Target, a DUF3253 domain-containing protein from unclassified Salinisphaera: MSRLEDADPIIAAIRRLTGSRGPDRTCCPSEVARRVAADDWRSAMSAVRAAAVTLACRGEIDICRGGLTLDPEAPLRGPIRLRRRGC

Starting nanobody, numbered sequentially along the chain: QVQLQESGGGLVQAGGSLRLSCAASGRIDEILITGWYRQAPGKERELVATIMSGGRTKYADSVRGRFTIARDNAKNTVYLQMNSLNPEDTAVYYCNAKIYNPGTLSAEDYWGQGTQVTVSS

Backbone model:
Amino acid sequence: MSRLEDADPIIAAIRRLTGSRGPDRTCCPSEVARRVAADDWRSAMSAVRAAAVTLACRGEIDICRGGLTLDPEAPLRGPIRLRRRGC
Amino acid sequence: QVQLQESGGGLVQAGGSLRLSCAASGRIDEILITGWYRQAPGKERELVATIMSGGRTKYADSVRGRFTIARDNAKNTVYLQMNSLNPEDTAVYYCNAKIYNPGTLSAEDYWGQGTQVTVSS
């Protein structure tokens, strides 16, 4: 049921931005936040990170740091990048 | 509000098999990650196996190839098939679920009460 719900504008923005970059390039959470909240983007950062974890658990994206794919089960601390999952 | 009910533990001979079940009940939007942890006497709780909503699994090295995790989303139930059991698998096994809460835009952890698995030599 919830897997078919994608009216969330943050999830939509992540899908769109990672989709345009493809599986070989990344984007940062602030790029997503700026698309959904413009000048108030810092207030959206925690929600963007939560949406990224949701999409990673669903298998739609990878969360990365320094070329390594991070485990969405672990707490995400520090800077991250988002990438469309290959295949 | 969310409760996890474990079943399937017990006493088994080395080389035997058991199947653990964990049923989640209550108001559940999306179980992002669910699985099993275990704690042997005098040791810290360790991950055994987890499965994500998208189907990706993770296993401790000590159980890889012997244990299989699966989930039934229609029943909100996760299973752990435990084959080729040895005495080192003796522990209390705990079910865990990380469930998304749209009200807080975050995932919350829920734990079962634990079920004892004892493997005799």
């Amino acid at each position: 049921m919830s897997r078919l719900e994608d009216a969330d504008p943050i999830i939509a923005a992540i899908r769109r931005l990672t989709g345009s970059r493809g599986p070989d390039r990344t984007c940062c959470p602030s790029e997503v936040a700026r698309r959904v909240a413009a000048d108030d983007w810092r207030s959206a950062m925690s929600a963007v990170r939560a949406a990224a974890v949701t999409l990673a658990c669903r298998g739609e994206i990878d969360i990365c740091r320094g070329g390594l794919t991070l485990d969405p089960e672990a707490p995400l601390r520090g800077p991250i990048r988002l990438r469309r999952r290959g295949c | 509000q969310v409760q996890l009910q474990e079943s399937g533990g017990g006493l088994v001979q080395a080389g035997g098999s058991l199947r653990l079940s964990c049923a989640a009940s209550g108001r559940i939007d999306e179980i992002l990650i669910t699985g099993w942890y275990r704690q042997a006497p005098g040791k810290e709780r360790e991950l055994v196996a987890t499965i994500m909503s998208g189907g990706r699994t993770k296993y401790a090295d000590s159980v890889r190839g012997r244990f299989t995790i699966a989930r039934d989303n229609a029943k909100n139930t996760v299973y752990l098939q435990m084959n080729s059991l040895n005495p080192e698998d003796t522990a209390v096994y705990y079910c865990n679920a990380k469930i998304y809460n749209p009200g807080t835009l975050s995932a919350e952890d829920y734990w079962g009460q634990g079920t004892q698995v004892t493997v005799s030599s």

All structures and binding outcomes here are computed predictions, and none has been checked by experiment.

## Design 1: binder Gly54

Compared with the starting nanobody, our first parent, the binder carrying arginine in place of Gly54 shows a large loss of predicted affinity. In the parent, this CDR2 glycine makes a backbone-to-backbone hydrogen bond with the target's Cys57. With arginine, the binder cannot be placed reliably. Glycine fits tight spaces and allows unusual backbone angles, so a long side chain may disrupt this close approach.

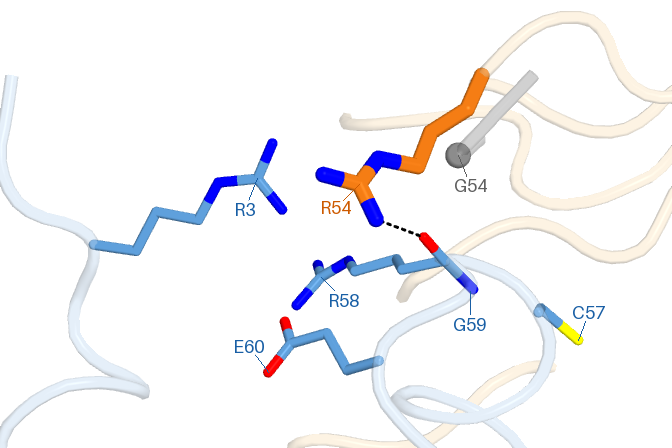
Arginine (orange) in place of Gly54 (gray), with target residues in blue, including Cys57, Arg58 and Glu60. Here and below, any dashes link polar atoms that lie close in one sampled model; the text follows the consensus of the predictions, so the two can differ.

## Design 2: binder Pro102

Next comes alanine in place of Pro102, in CDR3. This binder is predicted to bind more strongly than the parent. Neither residue holds a consistent contact with the target, so contacts do not explain the gain. Proline restricts the backbone, and removing it may let the loop settle more comfortably. The edit is carried forward.

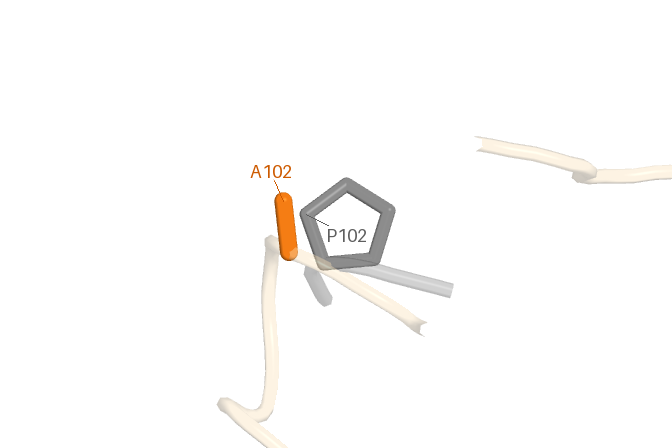
Alanine in place of Pro102, with no target residue near enough to show.

## Design 3: binder Leu105

Once tyrosine is introduced in place of Leu105, the modelled interaction strengthens. Leucine at this CDR3 position rests against the target's Ala47. Tyrosine keeps that contact and extends to Asp8 and Ile10, while the binder's Tyr100 gains packing against the target's Ala50. A broad ring with a polar tip plausibly suits this mix of nonpolar and charged groups. This design becomes the parent.

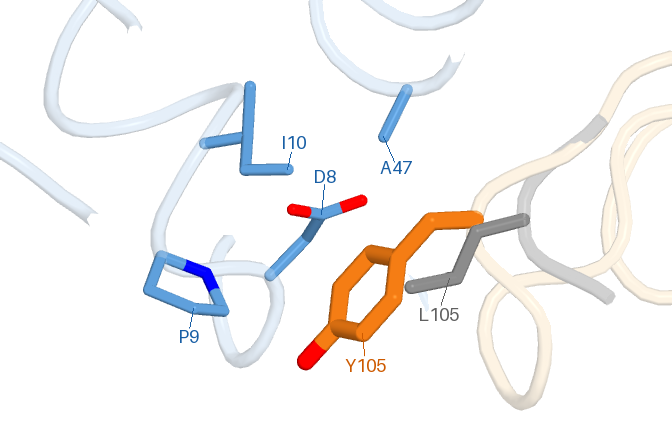
Tyrosine in place of Leu105, beside the target's Asp8, Ile10 and Ala47.

## Design 4: binder Glu30

Swapping in aspartate in place of Glu30 leaves a much weaker predicted binder. The parent's CDR1 glutamate forms salt bridges with the target's Arg3 and Arg58. Aspartate, shorter by a methylene group, retains Arg58 but loses Arg3 and lies near the target's Glu5, a like charge. The hydrogen bond to the target's Asp8 also passes from the binder's Tyr100 to Tyr105. In this pose, reach seems to matter as well as charge, and glutamate stays.

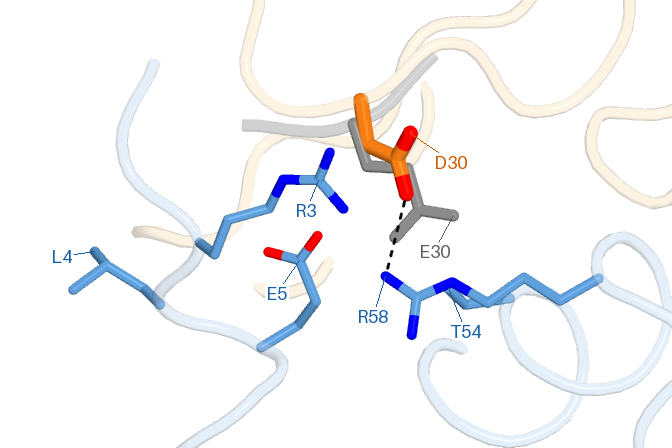
Aspartate in place of Glu30, near the target's Arg3, Glu5 and Arg58.

## Design 5: binder Glu30

With tyrosine in place of Glu30, the binder is expected to underperform the parent by a wide margin. No dependable binding arrangement emerges, so there are no new contacts to inspect. A neutral ring cannot reproduce glutamate's salt bridges to the target's Arg3 and Arg58, which is a likely source of the loss. The edit is dropped.

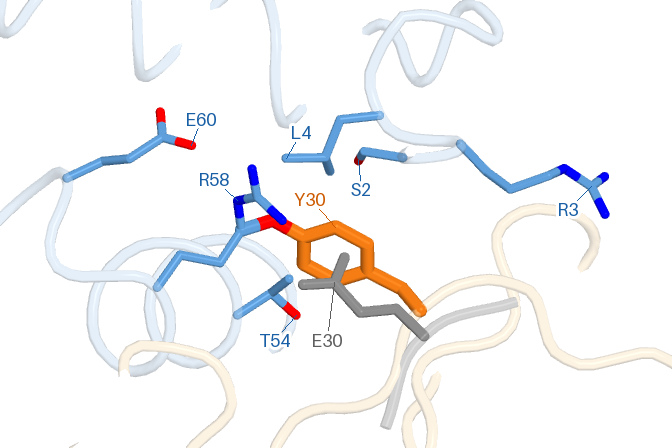
Tyrosine in place of Glu30, with the target's Arg3, Thr54 and Arg58.

## Design 6: binder Tyr100

For the variant with leucine in place of Tyr100, predicted affinity stays about level with the parent's. This CDR3 tyrosine hydrogen-bonds to the target's Asp8 and lies against Ala50, whereas leucine packs against Leu4. The binder's Tyr105 takes over the bond to Asp8 and also meets Leu4, and its Asp29 meets the target's Ser2. These new contacts appear to offset the lost ones. The parent is unchanged.

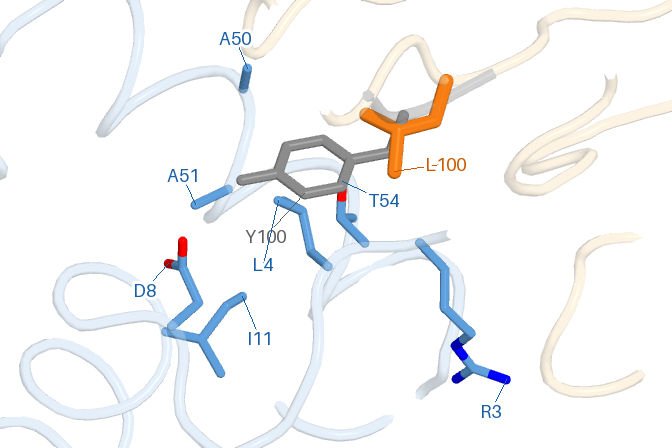
Leucine in place of Tyr100, among the target's Leu4, Asp8 and Ala50.

## Design 7: binder Glu30

Relative to the parent, the binder carrying arginine in place of Glu30 shows a steep drop in computed affinity. Its position on the target becomes uncertain. The edit puts a positive charge where glutamate pairs with the target's Arg3 and Arg58, probably turning attraction into repulsion. Together with aspartate and tyrosine, it suggests that this pose needs a long acidic side chain here, and the parent keeps one.

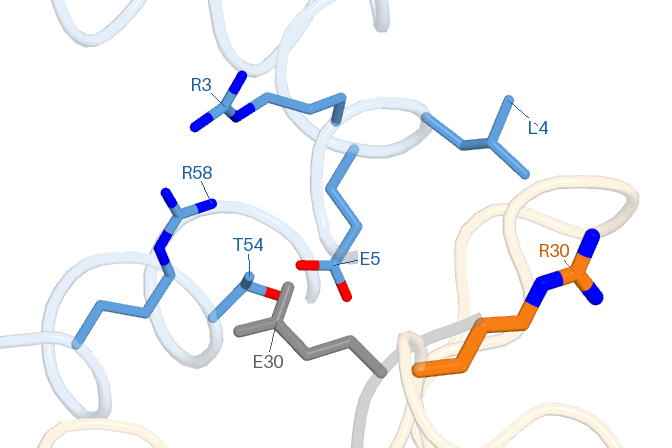
Arginine in place of Glu30, near the target's Arg3, Glu5 and Arg58.

## Design 8: binder Lys98

Consider isoleucine in place of Lys98, in CDR3. This binder is predicted to bind far more weakly than the parent. Lysine only grazes the target's Val53, and isoleucine makes no lasting contact, which is too small a difference to explain the result. Lysine's charge or flexibility may matter in ways that a branched, nonpolar residue cannot match. Lysine stays.

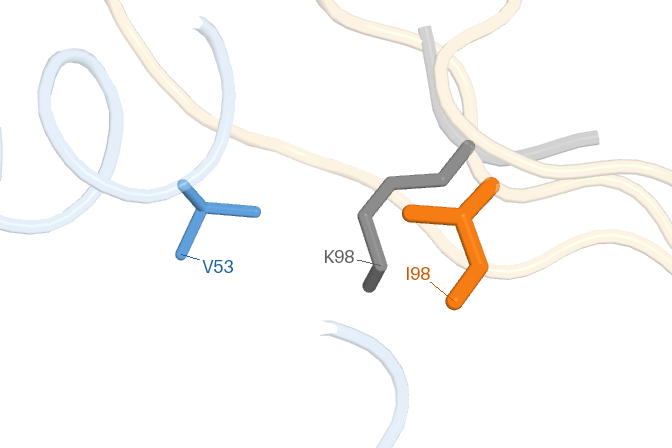
Isoleucine in place of Lys98, with the target's Val53.

## Design 9: binder Ala102

Once proline is restored in place of Ala102, the predicted interaction weakens. Alanine in the current parent brushes the target's Leu4, and proline brushes Asp8, while the binder's Tyr100 gains packing against the target's Thr54. These contacts offer no clear explanation. The outcome agrees with design 2, however, and again points to a cost of stiffening the loop. Alanine is retained.

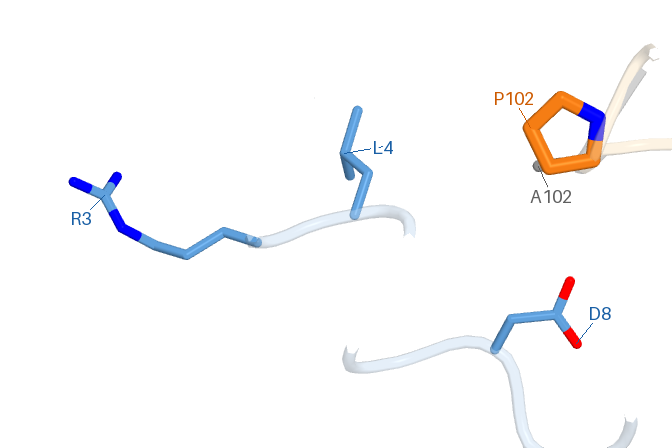
Proline in place of Ala102, near the target's Leu4 and Asp8.

## Design 10: binder Ser53

Swapping in glutamine in place of Ser53 gives a weaker binder in the model. The small CDR2 serine hydrogen-bonds to the backbone of the target's Cys57, while glutamine instead lies against Arg58. CDR3 is affected too: Tyr100 exchanges the target's Asp8 and Ala50 for Thr54, and Tyr105 loses the target's Ala47. The longer side chain may nudge the whole binder out of register. Serine stays.

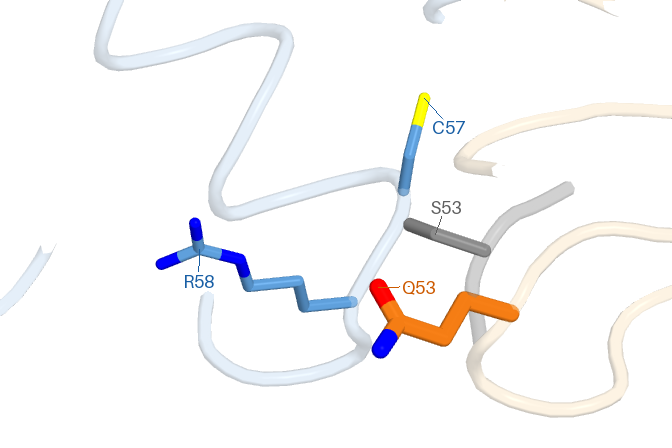
Glutamine in place of Ser53, beside the target's Cys57 and Arg58.

## Design 11: binder Tyr100

As long as histidine stands in place of Tyr100, the binder is expected to trail the parent. Tyrosine's contacts with the target's Asp8 and Ala50 give way to a glancing touch on Thr54. The binder's Tyr105 picks up the hydrogen bond to Asp8, just as in the leucine variant. The difference may therefore lie in nonpolar packing, which leucine supplies and the more polar histidine does not. The edit is set aside.

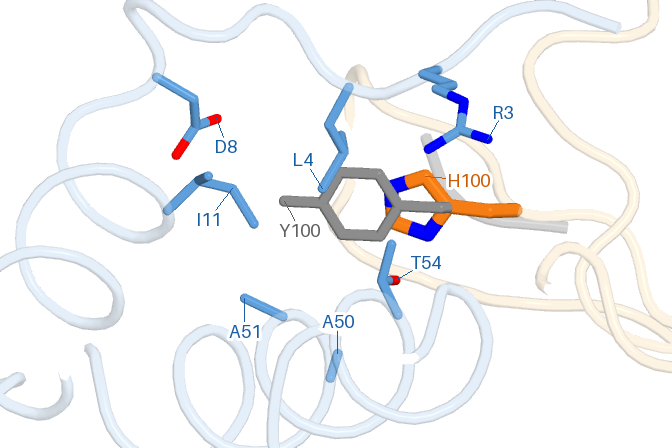
Histidine in place of Tyr100, with the target's Asp8, Ala50 and Thr54.

## Design 12: binder Tyr105

For the variant with phenylalanine in place of Tyr105, computed affinity falls below the parent's. Phenylalanine keeps the target's Ala47 but loses Asp8 and Ile10, leaving the same footprint as the original leucine. Since only the hydroxyl is removed, tyrosine's advantage seems to come from the reach or polarity of that tip. Tyrosine is kept.

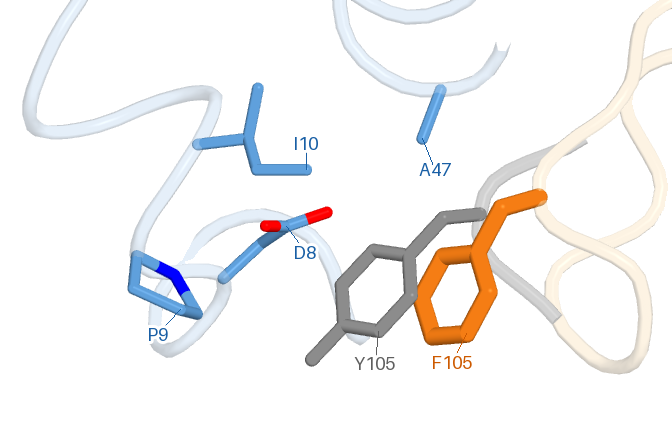
Phenylalanine in place of Tyr105, beside the target's Asp8, Ile10 and Ala47.

## Design 13: binder Asp29

Against the parent, the binder carrying glutamate in place of Asp29 shows a loss of predicted affinity. This CDR1 aspartate just touches the target's Leu4, and glutamate just touches Met1. The binder's Tyr105 even gains a hydrogen bond to the target's Asp8, so the contacts leave the loss unexplained. Aspartate remains.

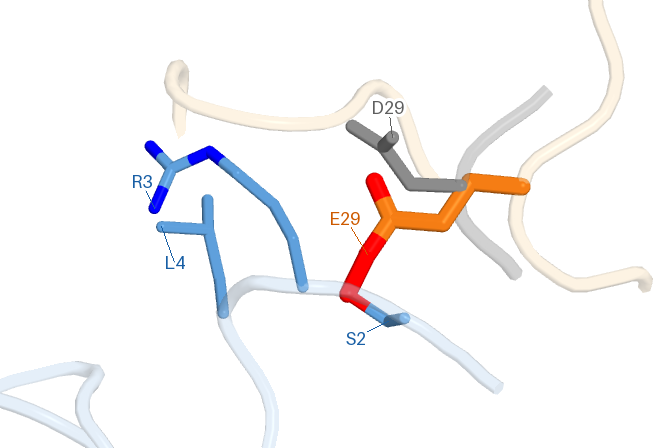
Glutamate in place of Asp29, near the target's Ser2, Arg3 and Leu4.

## Design 14: binder Ala107

Now take phenylalanine in place of Ala107, in CDR3. This binder is predicted to bind more strongly than the parent. Alanine scarcely reaches the target's Ala50, whereas the ring packs against Val53 and Glu73, and the binder shifts on the target. The binder's Leu32 now also meets Val53, and its Lys98 packs against Glu73 and forms a salt bridge with it.

The shift has costs. The binder's Glu30 loses its salt bridge to the target's Arg58, and its Thr50 and Tyr100 lose hydrogen bonds to the target's Glu73 and Asp8, respectively. Nonpolar packing around Val53 and the new charge pair presumably outweigh these losses. This design becomes the parent.

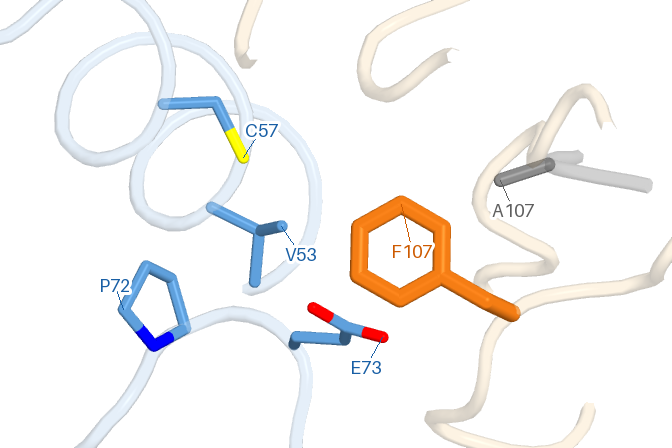
Phenylalanine in place of Ala107, with the old binder overlaid on the new pose near the target's Val53, Pro72 and Glu73.

## Design 15: binder Tyr100

Once leucine is introduced in place of Tyr100 in this new parent, the modelled interaction persists essentially unaltered. Both side chains pack against the target's Ala50 and Val53, a nonpolar patch that apparently accepts either. The binder's Leu32 loses the target's Val53 and its Ala102 loses the target's Ser46, with no evident penalty. Tyrosine stays.

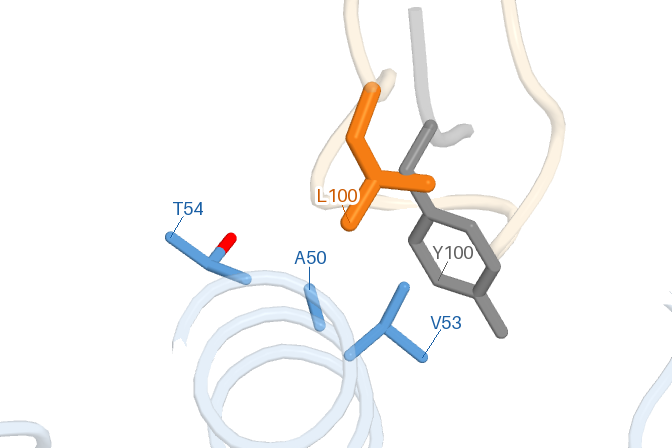
Leucine in place of Tyr100, against the target's Ala50, Val53 and Thr54.

## Design 16: binder Glu30

Swapping in aspartate in place of Glu30 now leaves an about equally good predicted binder. Neither acid keeps a regular contact with the target, and the only contact lost is between the binder's Leu32 and the target's Val53. The same edit is very costly in design 4, where glutamate holds salt bridges. A position's tolerance evidently depends on the pose. The parent is retained.

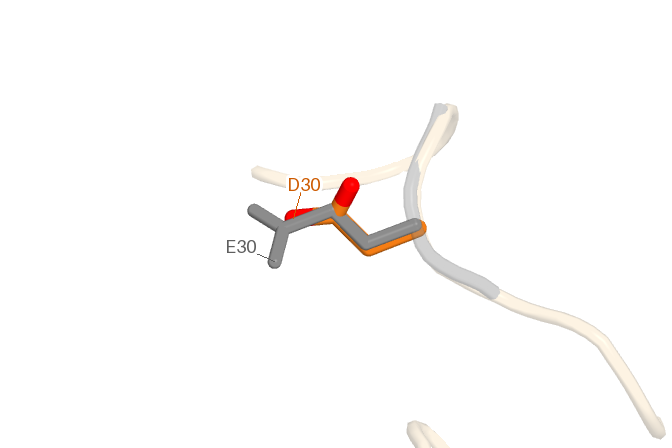
Aspartate in place of Glu30, with no target residue within drawing range.

## What the predictions favor

The best binder is design 14, with alanine in place of Pro102, tyrosine in place of Leu105 and phenylalanine in place of Ala107. It is predicted to bind far better than the starting nanobody, although its modelled interface is only moderately certain.

Its sequence: QVQLQESGGGLVQAGGSLRLSCAASGRIDEILITGWYRQAPGKERELVATIMSGGRTKYADSVRGRFTIARDNAKNTVYLQMNSLNPEDTAVYYCNAKIYNAGTYSFEDYWGQGTQVTVSS

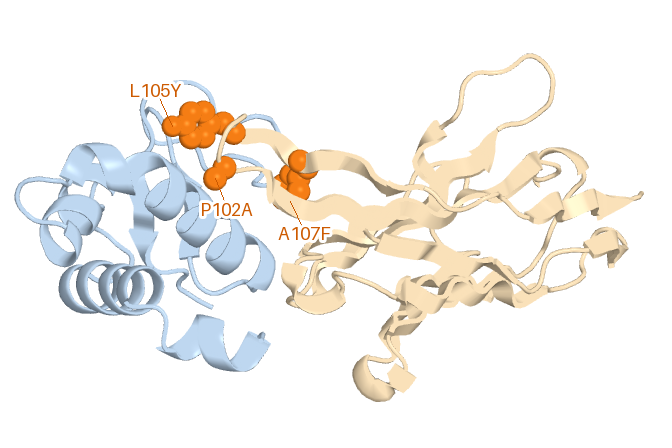
The final complex, with the target pale blue, the binder pale orange and the edited side chains as orange spheres.

The predictions favor nonpolar cover for the target's helical surface at Ala50, Val53, Thr54 and Cys57. The binder supplies this with Leu32, Ile33 and Met52, none of which is varied here, with an aromatic ring at 107, and with tyrosine or leucine at 100. Its Tyr105, preferred to leucine and phenylalanine before the shift, ends up against the target's Ser46 and Arg49, and its Ala102 also meets Ser46.

The target's acidic loop appears to call for positive partners. The binder's Lys58 pairs with Asp71 and Glu73, and its Lys98 with Glu73. In CDR2, small residues are favored: serine at 53, and glycine at 54, whose backbone bonds to the target's Cys57.

In the binder, the predictions argue against longer side chains at 29, 53 and 54, isoleucine at 98, histidine at 100 and proline at 102, all tested in the earlier pose. Position 30 needs glutamate while it pairs with the target's Arg3 and Arg58, but accepts aspartate once the binder shifts away from them.